# Substitution trials on a minibinder against a DinB-like protein

The target was a DinB-like domain-containing protein from Planctomycetia.

Target sequence: MADKTLLMLLDDVRTKTLNDLKGLDEAQARWAPSNLQNSCLWHGGHSYVVTEFLTARALGREPKLPEGWLKMFSWESNPAHVSPEAWPPLETVIEALTEQLERFRKLFNSLSDEQLDAPEPGNPIRTVRYGLMHGLHDEARHSGEIKLLRKLMQRTFIVAPASPS

Starting binder sequence: LPVFKSARARAEAELDQIVRNFRDLIRDVRASGGKMSEEQRKRLRRIAMNLISLAFDEDGREVIRDYLAR

Predicted complex (target, then binder):
Amino acid sequence: MADKTLLMLLDDVRTKTLNDLKGLDEAQARWAPSNLQNSCLWHGGHSYVVTEFLTARALGREPKLPEGWLKMFSWESNPAHVSPEAWPPLETVIEALTEQLERFRKLFNSLSDEQLDAPEPGNPIRTVRYGLMHGLHDEARHSGEIKLLRKLMQRTFIVAPASPS
Amino acid sequence: LPVFKSARARAEAELDQIVRNFRDLIRDVRASGGKMSEEQRKRLRRIAMNLISLAFDEDGREVIRDYLAR
């Protein structure tokens, strides 16, 4: 029997991430305050990479990662060193997150409690369930950072709107 | 399965397991003549994935950094 709570968390977390990203234009998606490095776009791409990688690790599978995304969106990335042309468009990240949600809904629904309680391959100190939860928990934190960045944008824009195009 | 008192303690246990898995793999490769089988390559890939995954959390990055500074 599938873990209904894990499925509900998957849907709830990703839906919130997608809704907050879909409300942005490309400039907003790439914006960060001067003393921070990571934009909403980065948090979205990071959520894709981490959940894909952790899910693949938990199940002994290969992650589906677009070329360059592991480097661009990993913990080692330095957004200040990525050329503006190298960032994917926001719509590309939204499409990837949407496609990934569809794959993970099917995958999570296919896993029994016995499969979820099994140890991760090569990492017997944690279960498959923990690995899947770990990815969702990480995204929930990054979804919160996207929400905060949106709030900061609104305050910044109200105080000092940019000159015309 | 173990219960850890902190995220740091969990990260330390994960790194310890990764290191043991790598040492075991090297031992097995040497015992089989030094050429990796396909199954041993899958083990190595899994070790690499586990190490990369550990680095996704700050506690994991700290334990890796501390290990490398020894």

All structures and outcomes described here were computed by structure prediction, and binding was never measured.

1. Arg10→Phe and Ala55→Met weakened the modelled interaction relative to the starting design, the first incumbent. In binder helix 1, Arg10 had lain against target Tyr130 and hydrogen-bonded to it, a bond phenylalanine cannot make. In helix 2, Ala55 had touched target Trp75 and bonded to it through the backbone. The variant could not be placed reliably on the target, so its new contacts were unknown.

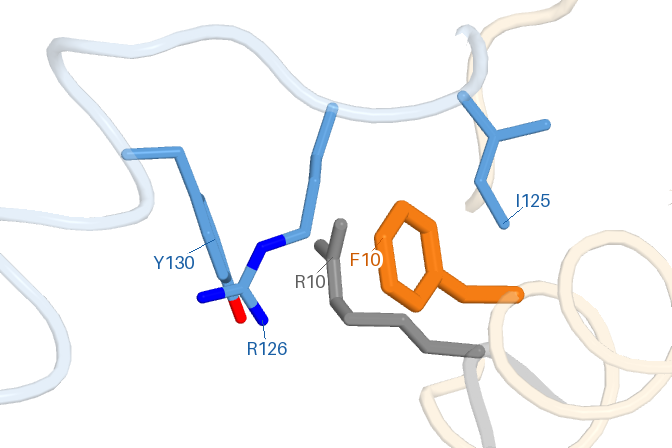
Arg10→Phe overlaid on the incumbent's pose, with the old side chain gray, the new one orange, and target Ile125, Arg126 and Tyr130 blue. Here and below, any dashes link polar atoms that lie close in one sampled model; the discussion ignores those that don't recur across predictions.

2. With Arg10→Phe, Glu14→Trp and Asp57→Gln, the modelled interaction became much weaker. Binder Glu14, in helix 1, had formed salt bridges with target Arg57 and Arg126, while binder Asp57, in the loop after helix 2, had hydrogen-bonded to target His134. No dependable complex emerged. Removing an acid between arginines was plausibly costly, but its effect was not separated from the others.

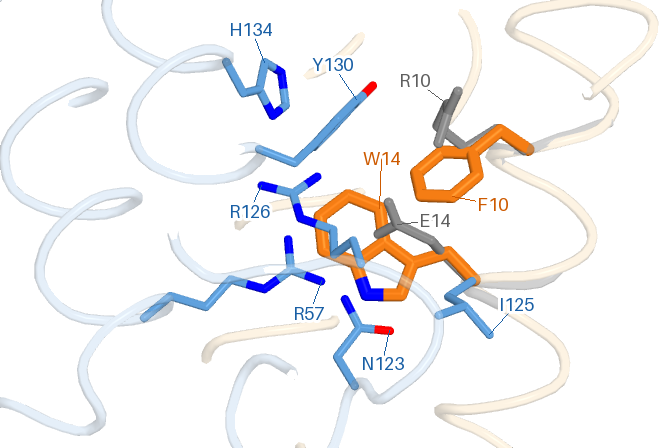
Glu14→Trp and Arg10→Phe overlaid on the incumbent's pose, near target Arg57, Arg126 and Tyr130.

3. Ser53→Val alone made the modelled interaction weaker. This serine in binder helix 2 had rested against target Arg57, and with valine the binding mode became uncertain. A branched side chain with no hydroxyl may have been a poorer neighbour for the charged arginine.

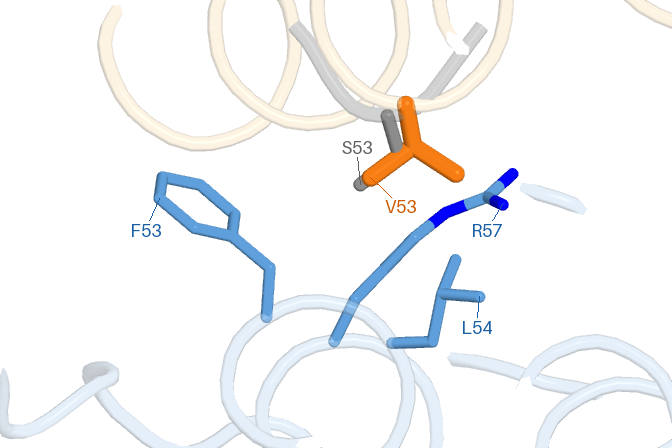
Ser53→Val beside target Phe53, Leu54 and Arg57.

4. Leu54→Ala and Arg61→Gln gave a weaker modelled interaction. Binder Leu54, in helix 2, had only grazed target Arg57, whereas binder Arg61, in helix 3, had leaned on target Trp75. The shorter side chains may have reduced cover for the tryptophan or loosened the binder's own packing, but the predicted arrangement was too doubtful to tell.

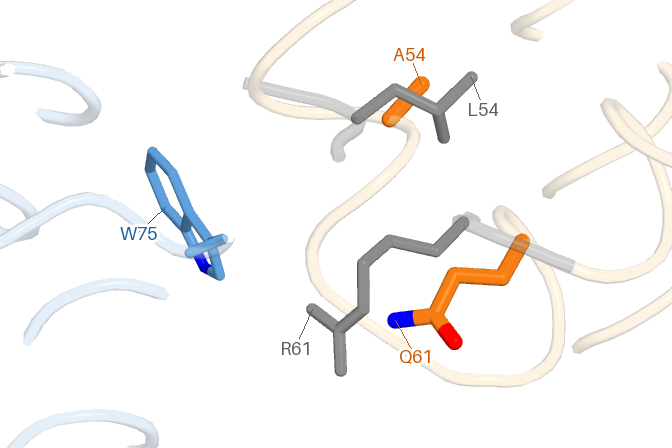
Arg61→Gln and Leu54→Ala with target Trp75.

5. The modelled interaction weakened with Pro2→Ser, Val19→Ile and Ser53→Val. Pro2, in the binder's N-terminal loop, had touched target Ile125, and Val19, in helix 1, had no consistent target partner. The variant had no trustworthy placement. Since Ser53→Val was already unfavorable alone, little could be inferred about the other substitutions.

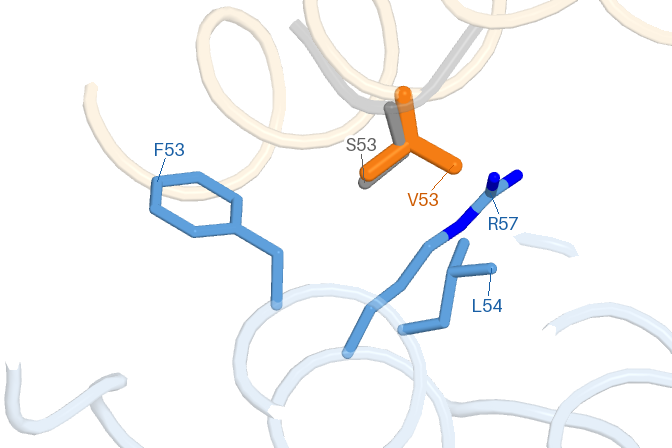
Ser53→Val near target Phe53, Leu54 and Arg57.

6. Asn21→His, Arg46→Ala and Arg61→Leu greatly weakened the modelled interaction. Binder Asn21, in helix 1, had hydrogen-bonded to the backbone of target Gly122, and binder Arg46, in helix 2, had lain against target Pro121. With binder Arg61 also replaced beside target Trp75, separate parts of the interface were altered at once. The resulting geometry was uncertain, and no single cause could be assigned.

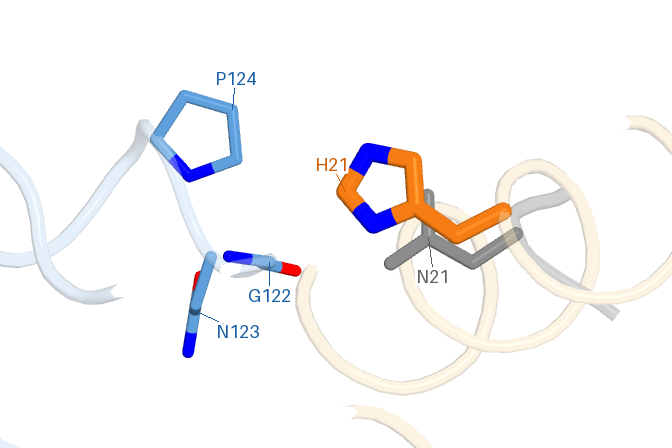
Asn21→His beside target Gly122, Asn123 and Pro124.

7. Combining Gln17→His, Arg46→Val and Arg61→Ser left the modelled interaction weaker. Binder Gln17, in helix 1, had contacted target Pro124, while the replaced arginines had met target Pro121 and Trp75. Serine offers little surface to an aromatic ring, which may have mattered, though there was no reliable structure to confirm it.

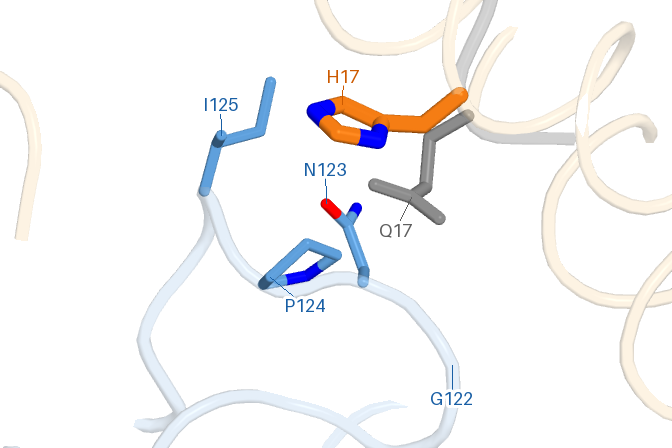
Gln17→His along the target loop from Gly122 to Ile125.

8. Arg46→Val on its own strengthened the modelled interaction, and this variant became the incumbent. Valine kept the contact with target Pro121. Nearby, binder Asn50 gained a hydrogen bond to that proline's backbone, and binder Ser53 gained one to target Arg57. An uncharged, nonpolar side chain probably suited the proline and this arginine-rich surface better. The loss in trial 7 therefore seemed to involve the substitutions at binder position 17, 61 or both.

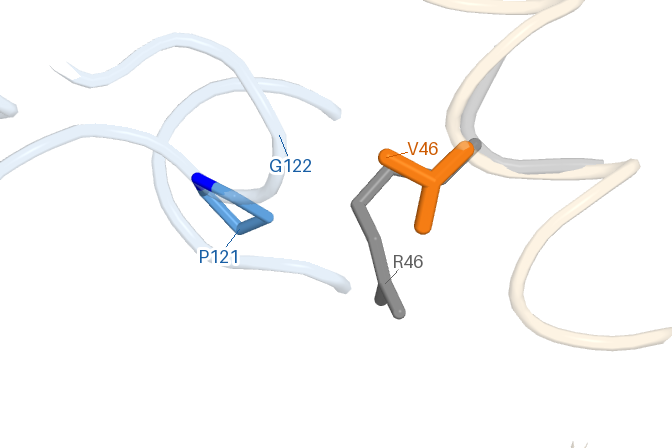
Arg46→Val next to target Pro121 and Gly122.

9. After Leu1→Asp, Ala13→Met and Phe56→Leu, the modelled interaction was far weaker. Binder Leu1 had touched target Ile125 and Thr127, and binder Ala13, in helix 1, had just brushed Ile125. Phe56, in binder helix 2, had sat among target Val50, Phe53, Leu54 and Trp75. Leucine may have filled that hydrophobic patch poorly, but the complex was not confidently predicted and the other substitutions could also have contributed.

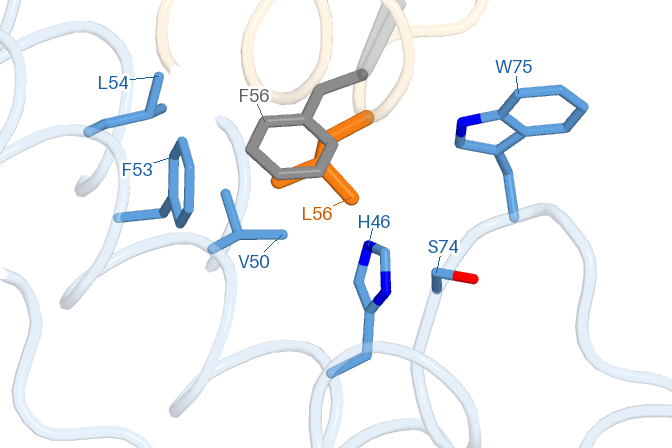
Phe56→Leu among target Val50, Phe53, Leu54 and Trp75.

10. Ala55→Leu with Phe56→Met produced a weaker modelled interaction. Binder Leu55 touched target Trp75 as alanine had. Binder Met56 still met target Phe53, Leu54 and Trp75 but did not reach Val50, suggesting that a flexible chain covered the patch less well than a ring. Binder Asp57 no longer lay close to the like-charged target Asp138, but any relief from this did not offset the loss.

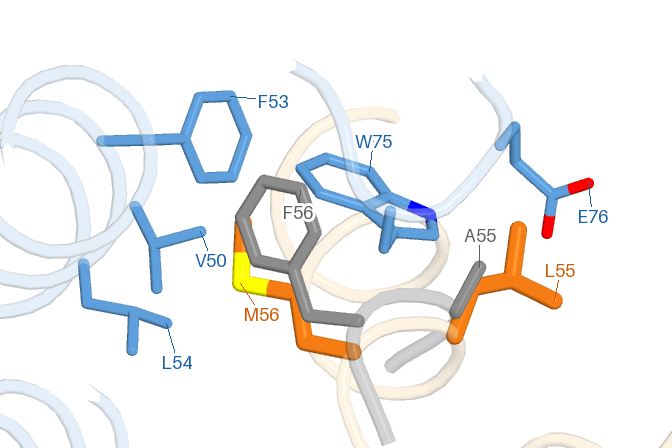
Phe56→Met and Ala55→Leu with target Val50, Phe53, Leu54 and Trp75.

11. Asp57→Pro alone sharply weakened the modelled interaction. The binder's aspartate had hydrogen-bonded to target His134, despite sitting near target Asp138. Proline removed the charge but also the hydrogen-bonding side chain, and its ring may have distorted the turn after helix 2. The binder's position became too uncertain to distinguish these effects.

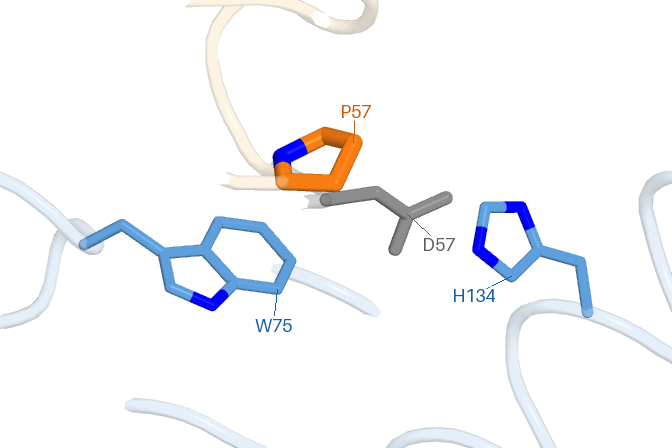
Asp57→Pro with target Trp75 and His134.

12. Gln17→Tyr, Asn21→Asp and Ser53→Val together weakened the modelled interaction. Binder Tyr17 reached target Ile125 as well as Pro124, and binder Val53 touched target Phe53 and Leu54 as well as Arg57. However, valine could not keep the serine's hydrogen bond to that arginine, binder Asp21 merely skimmed target Gly122, and binder Arg10 lost its bond to target Tyr130. The added packing apparently did not repay the lost hydrogen bonds.

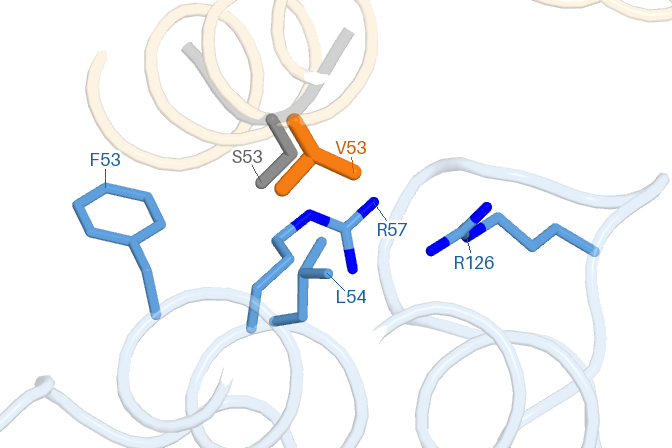
Ser53→Val with target Phe53, Leu54, Arg57 and Arg126.

13. With Leu1→Tyr, Val46→His and Ser53→Met, the modelled interaction grew much weaker. The replaced binder residues had met target Ile125 and Thr127 (Leu1), Pro121 (Val46) and Arg57 (Ser53). Each new side chain was larger and methionine lacked the serine's hydroxyl, so crowding and a lost hydrogen bond were both possible. No credible docking geometry was available to check either.

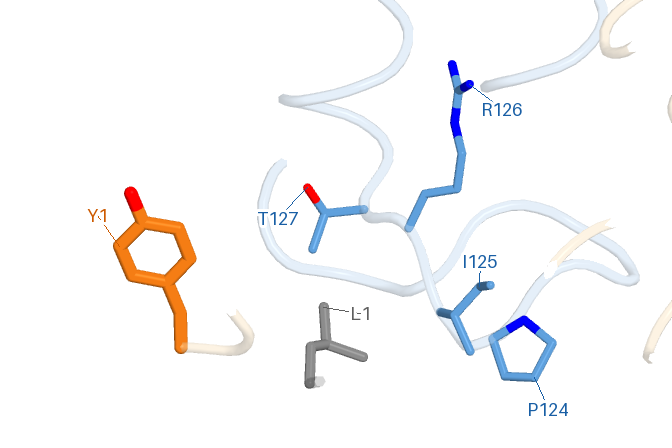
Leu1→Tyr overlaid on the incumbent's pose, beside target Pro124, Ile125, Arg126 and Thr127.

14. Asp16→Arg left the modelled interaction essentially unchanged, and the incumbent was kept. Neither side chain at this position in binder helix 1 made lasting contact with the target, which probably explained why the charge reversal was tolerated. Binder Asn50 lost its hydrogen bond to the backbone of target Pro121 without evident cost.

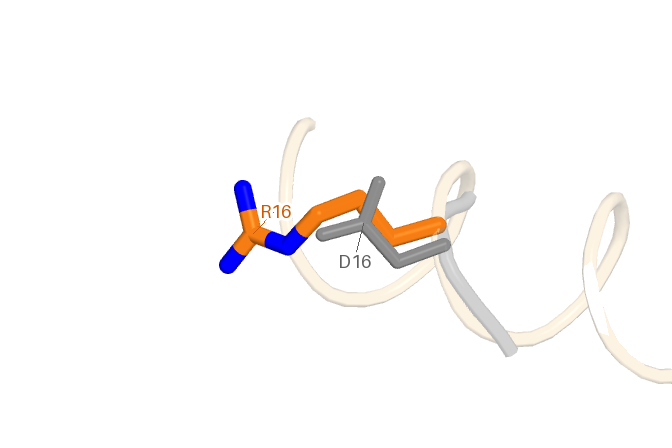
Asp16→Arg, with no target residue near enough to be drawn.

15. Ala55→Leu and Asp57→Phe made the modelled interaction stronger, and both were carried forward. Binder Leu55 stayed against target Trp75. Binder Phe57 gave up the hydrogen bond to target His134 and instead lay against target Leu54, His134 and Asp138. Binder Asn50 switched its hydrogen bond from target Arg57 to Arg126, and binder Phe56 reached target Ser74. Trading charge repulsion for aromatic packing was a plausible explanation, although neither substitution was tested alone.

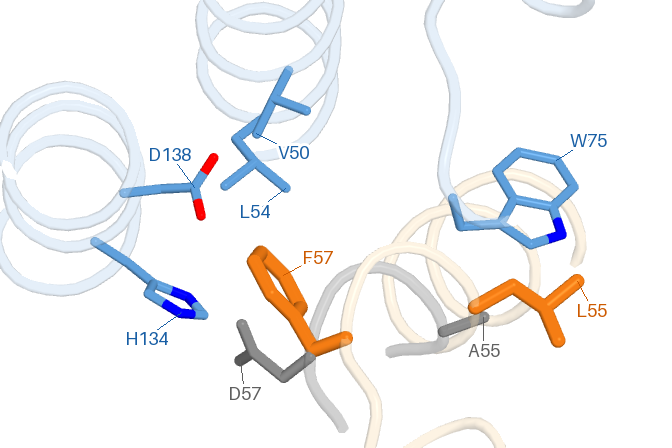
Asp57→Phe and Ala55→Leu with target Leu54, Trp75, His134 and Asp138.

16. Phe4→Val, Met49→Trp and Leu55→His led to a much weaker modelled interaction. Phe4, in the binder's N-terminal loop, had touched target Ile125. Binder Met49, in helix 2, had nestled among target Phe53, Ala56, Arg57 and Pro63, and binder Leu55 had met target Trp75. These nonpolar side chains became smaller, bulkier and more polar, respectively. Any of the changes might have hurt, and the prediction settled on no clear arrangement.

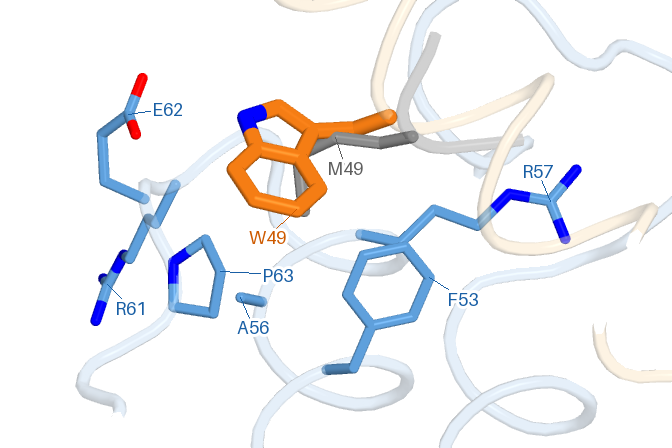
Met49→Trp among target Phe53, Ala56, Arg57 and Pro63.

17. Gln17→His, Asn50→Met and Phe57→Ile weakened the modelled interaction by a large margin. Binder Asn50, in helix 2, had rested on target Arg57 and hydrogen-bonded to target Asn123 and Arg126, a role methionine is poorly equipped for. The other substitutions altered the side chain facing target Pro124 and removed the ring against target His134. The new contacts could not be trusted, so each substitution's share remained unknown.

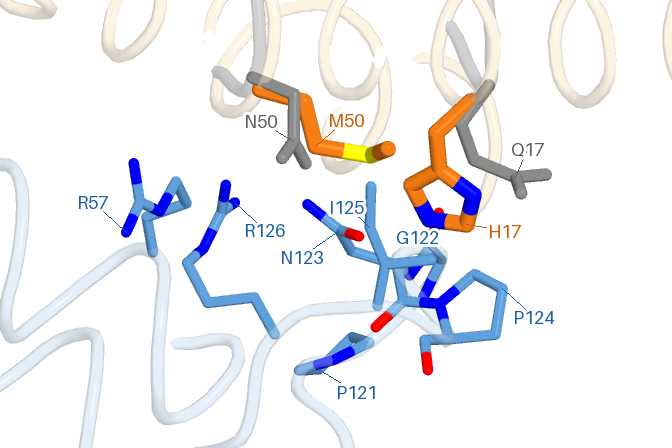
Asn50→Met and Gln17→His overlaid on the incumbent's pose, near target Arg57, Asn123, Pro124 and Arg126.

18. Leu1→Ile, Gln17→Met and Val46→Leu strengthened the modelled interaction, giving a new incumbent. Binder Leu1 had by then touched only target Thr127, whereas Ile1 also reached Pro119, Ile125 and Arg126. Binder Met17 added target Asn123 to the Pro124 contact, and binder Leu46 remained on target Pro121. Broader packing along this target loop seemed to outweigh the packing lost by binder Asn50, Ser53 and Phe56 against target Arg57, Phe53 and Ser74, respectively. No substitution could be credited individually.

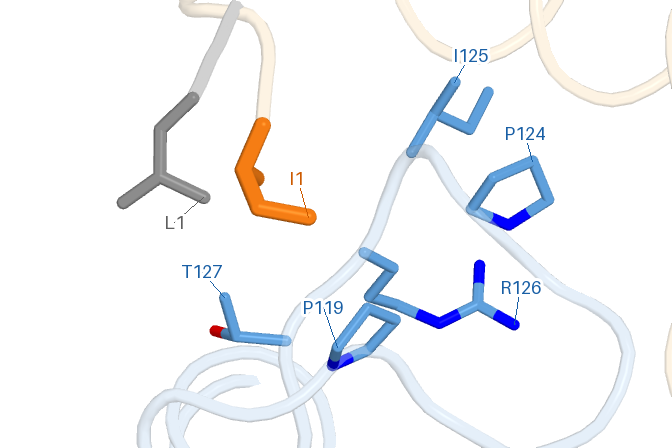
Leu1→Ile beside target Pro119, Ile125, Arg126 and Thr127.

19. With Ile1→Leu, Leu46→Met and Ala48→Glu, the modelled interaction became stronger, and all three were kept. The restored binder Leu1 only brushed the target loop that isoleucine had lain against. Binder Met46 met target Arg57 and Gly60 instead of Pro121, and binder position 48, in helix 2, had no regular target partner before or after. Methionine's flexible reach may have helped, but the contacts did not clearly explain the gain.

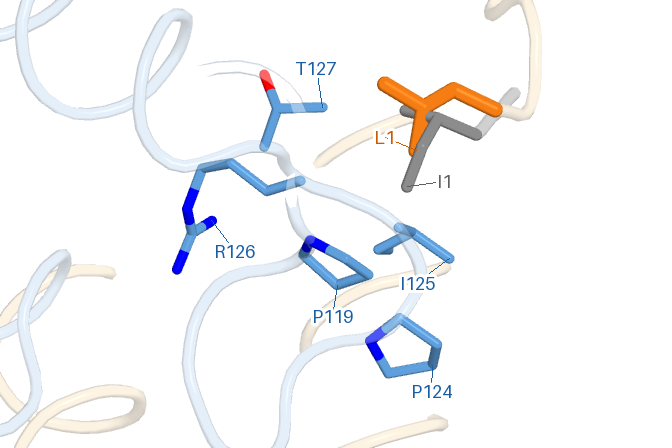
Ile1→Leu beside target Pro119, Ile125, Arg126 and Thr127.

The design from trial 19 was the best overall, with a confidently predicted interface and a much stronger modelled interaction than the starting design. It carried Gln17→Met, Arg46→Met, Ala48→Glu, Ala55→Leu and Asp57→Phe.

Final binder sequence: LPVFKSARARAEAELDMIVRNFRDLIRDVRASGGKMSEEQRKRLRMIEMNLISLLFFEDGREVIRDYLAR

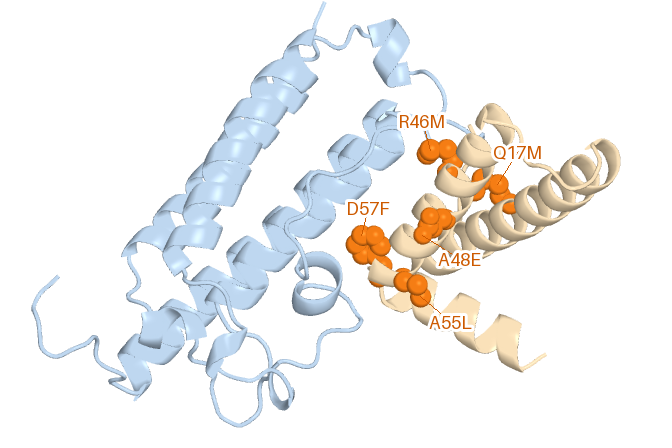
The whole final complex, with the target pale blue, the binder pale orange and the side chains that differ from the start as orange spheres.

Against this target, the predictions favored a hydrophobic face on binder helix 2 and the following loop. Binder Phe56 occupied the patch around target Val50, Phe53, Leu54 and Trp75, flanked by binder Met49, Ile52 and Leu55. Binder Phe57 covered target His134 and Asp138, and binder Arg61 leaned on Trp75. Nonpolar side chains were also favored at binder position 46, the only site where a lone substitution helped, and the best design used Pro2, Phe4 and Met17 along the target loop from Asn123 to Ile125.

The favored designs also kept polar partners around this packing: binder Arg10 for target Tyr130, Glu14 for target Arg126, Asn21 for the target Gly122 backbone, Arg45 for target Glu62, Asn50 for target Asn123 and Arg126, and the small Ser53 for target Arg57. Binder Arg45 and Ile52 were never varied, so their roles rested on contacts alone.

The predictions most clearly disfavored valine at binder position 53 and proline at 57. Replacing binder Phe56, Met49 or Arg61, or the polar side chains at 10, 14, 21 and 50, also accompanied weaker modelled interactions, but those substitutions were only ever tested in combination.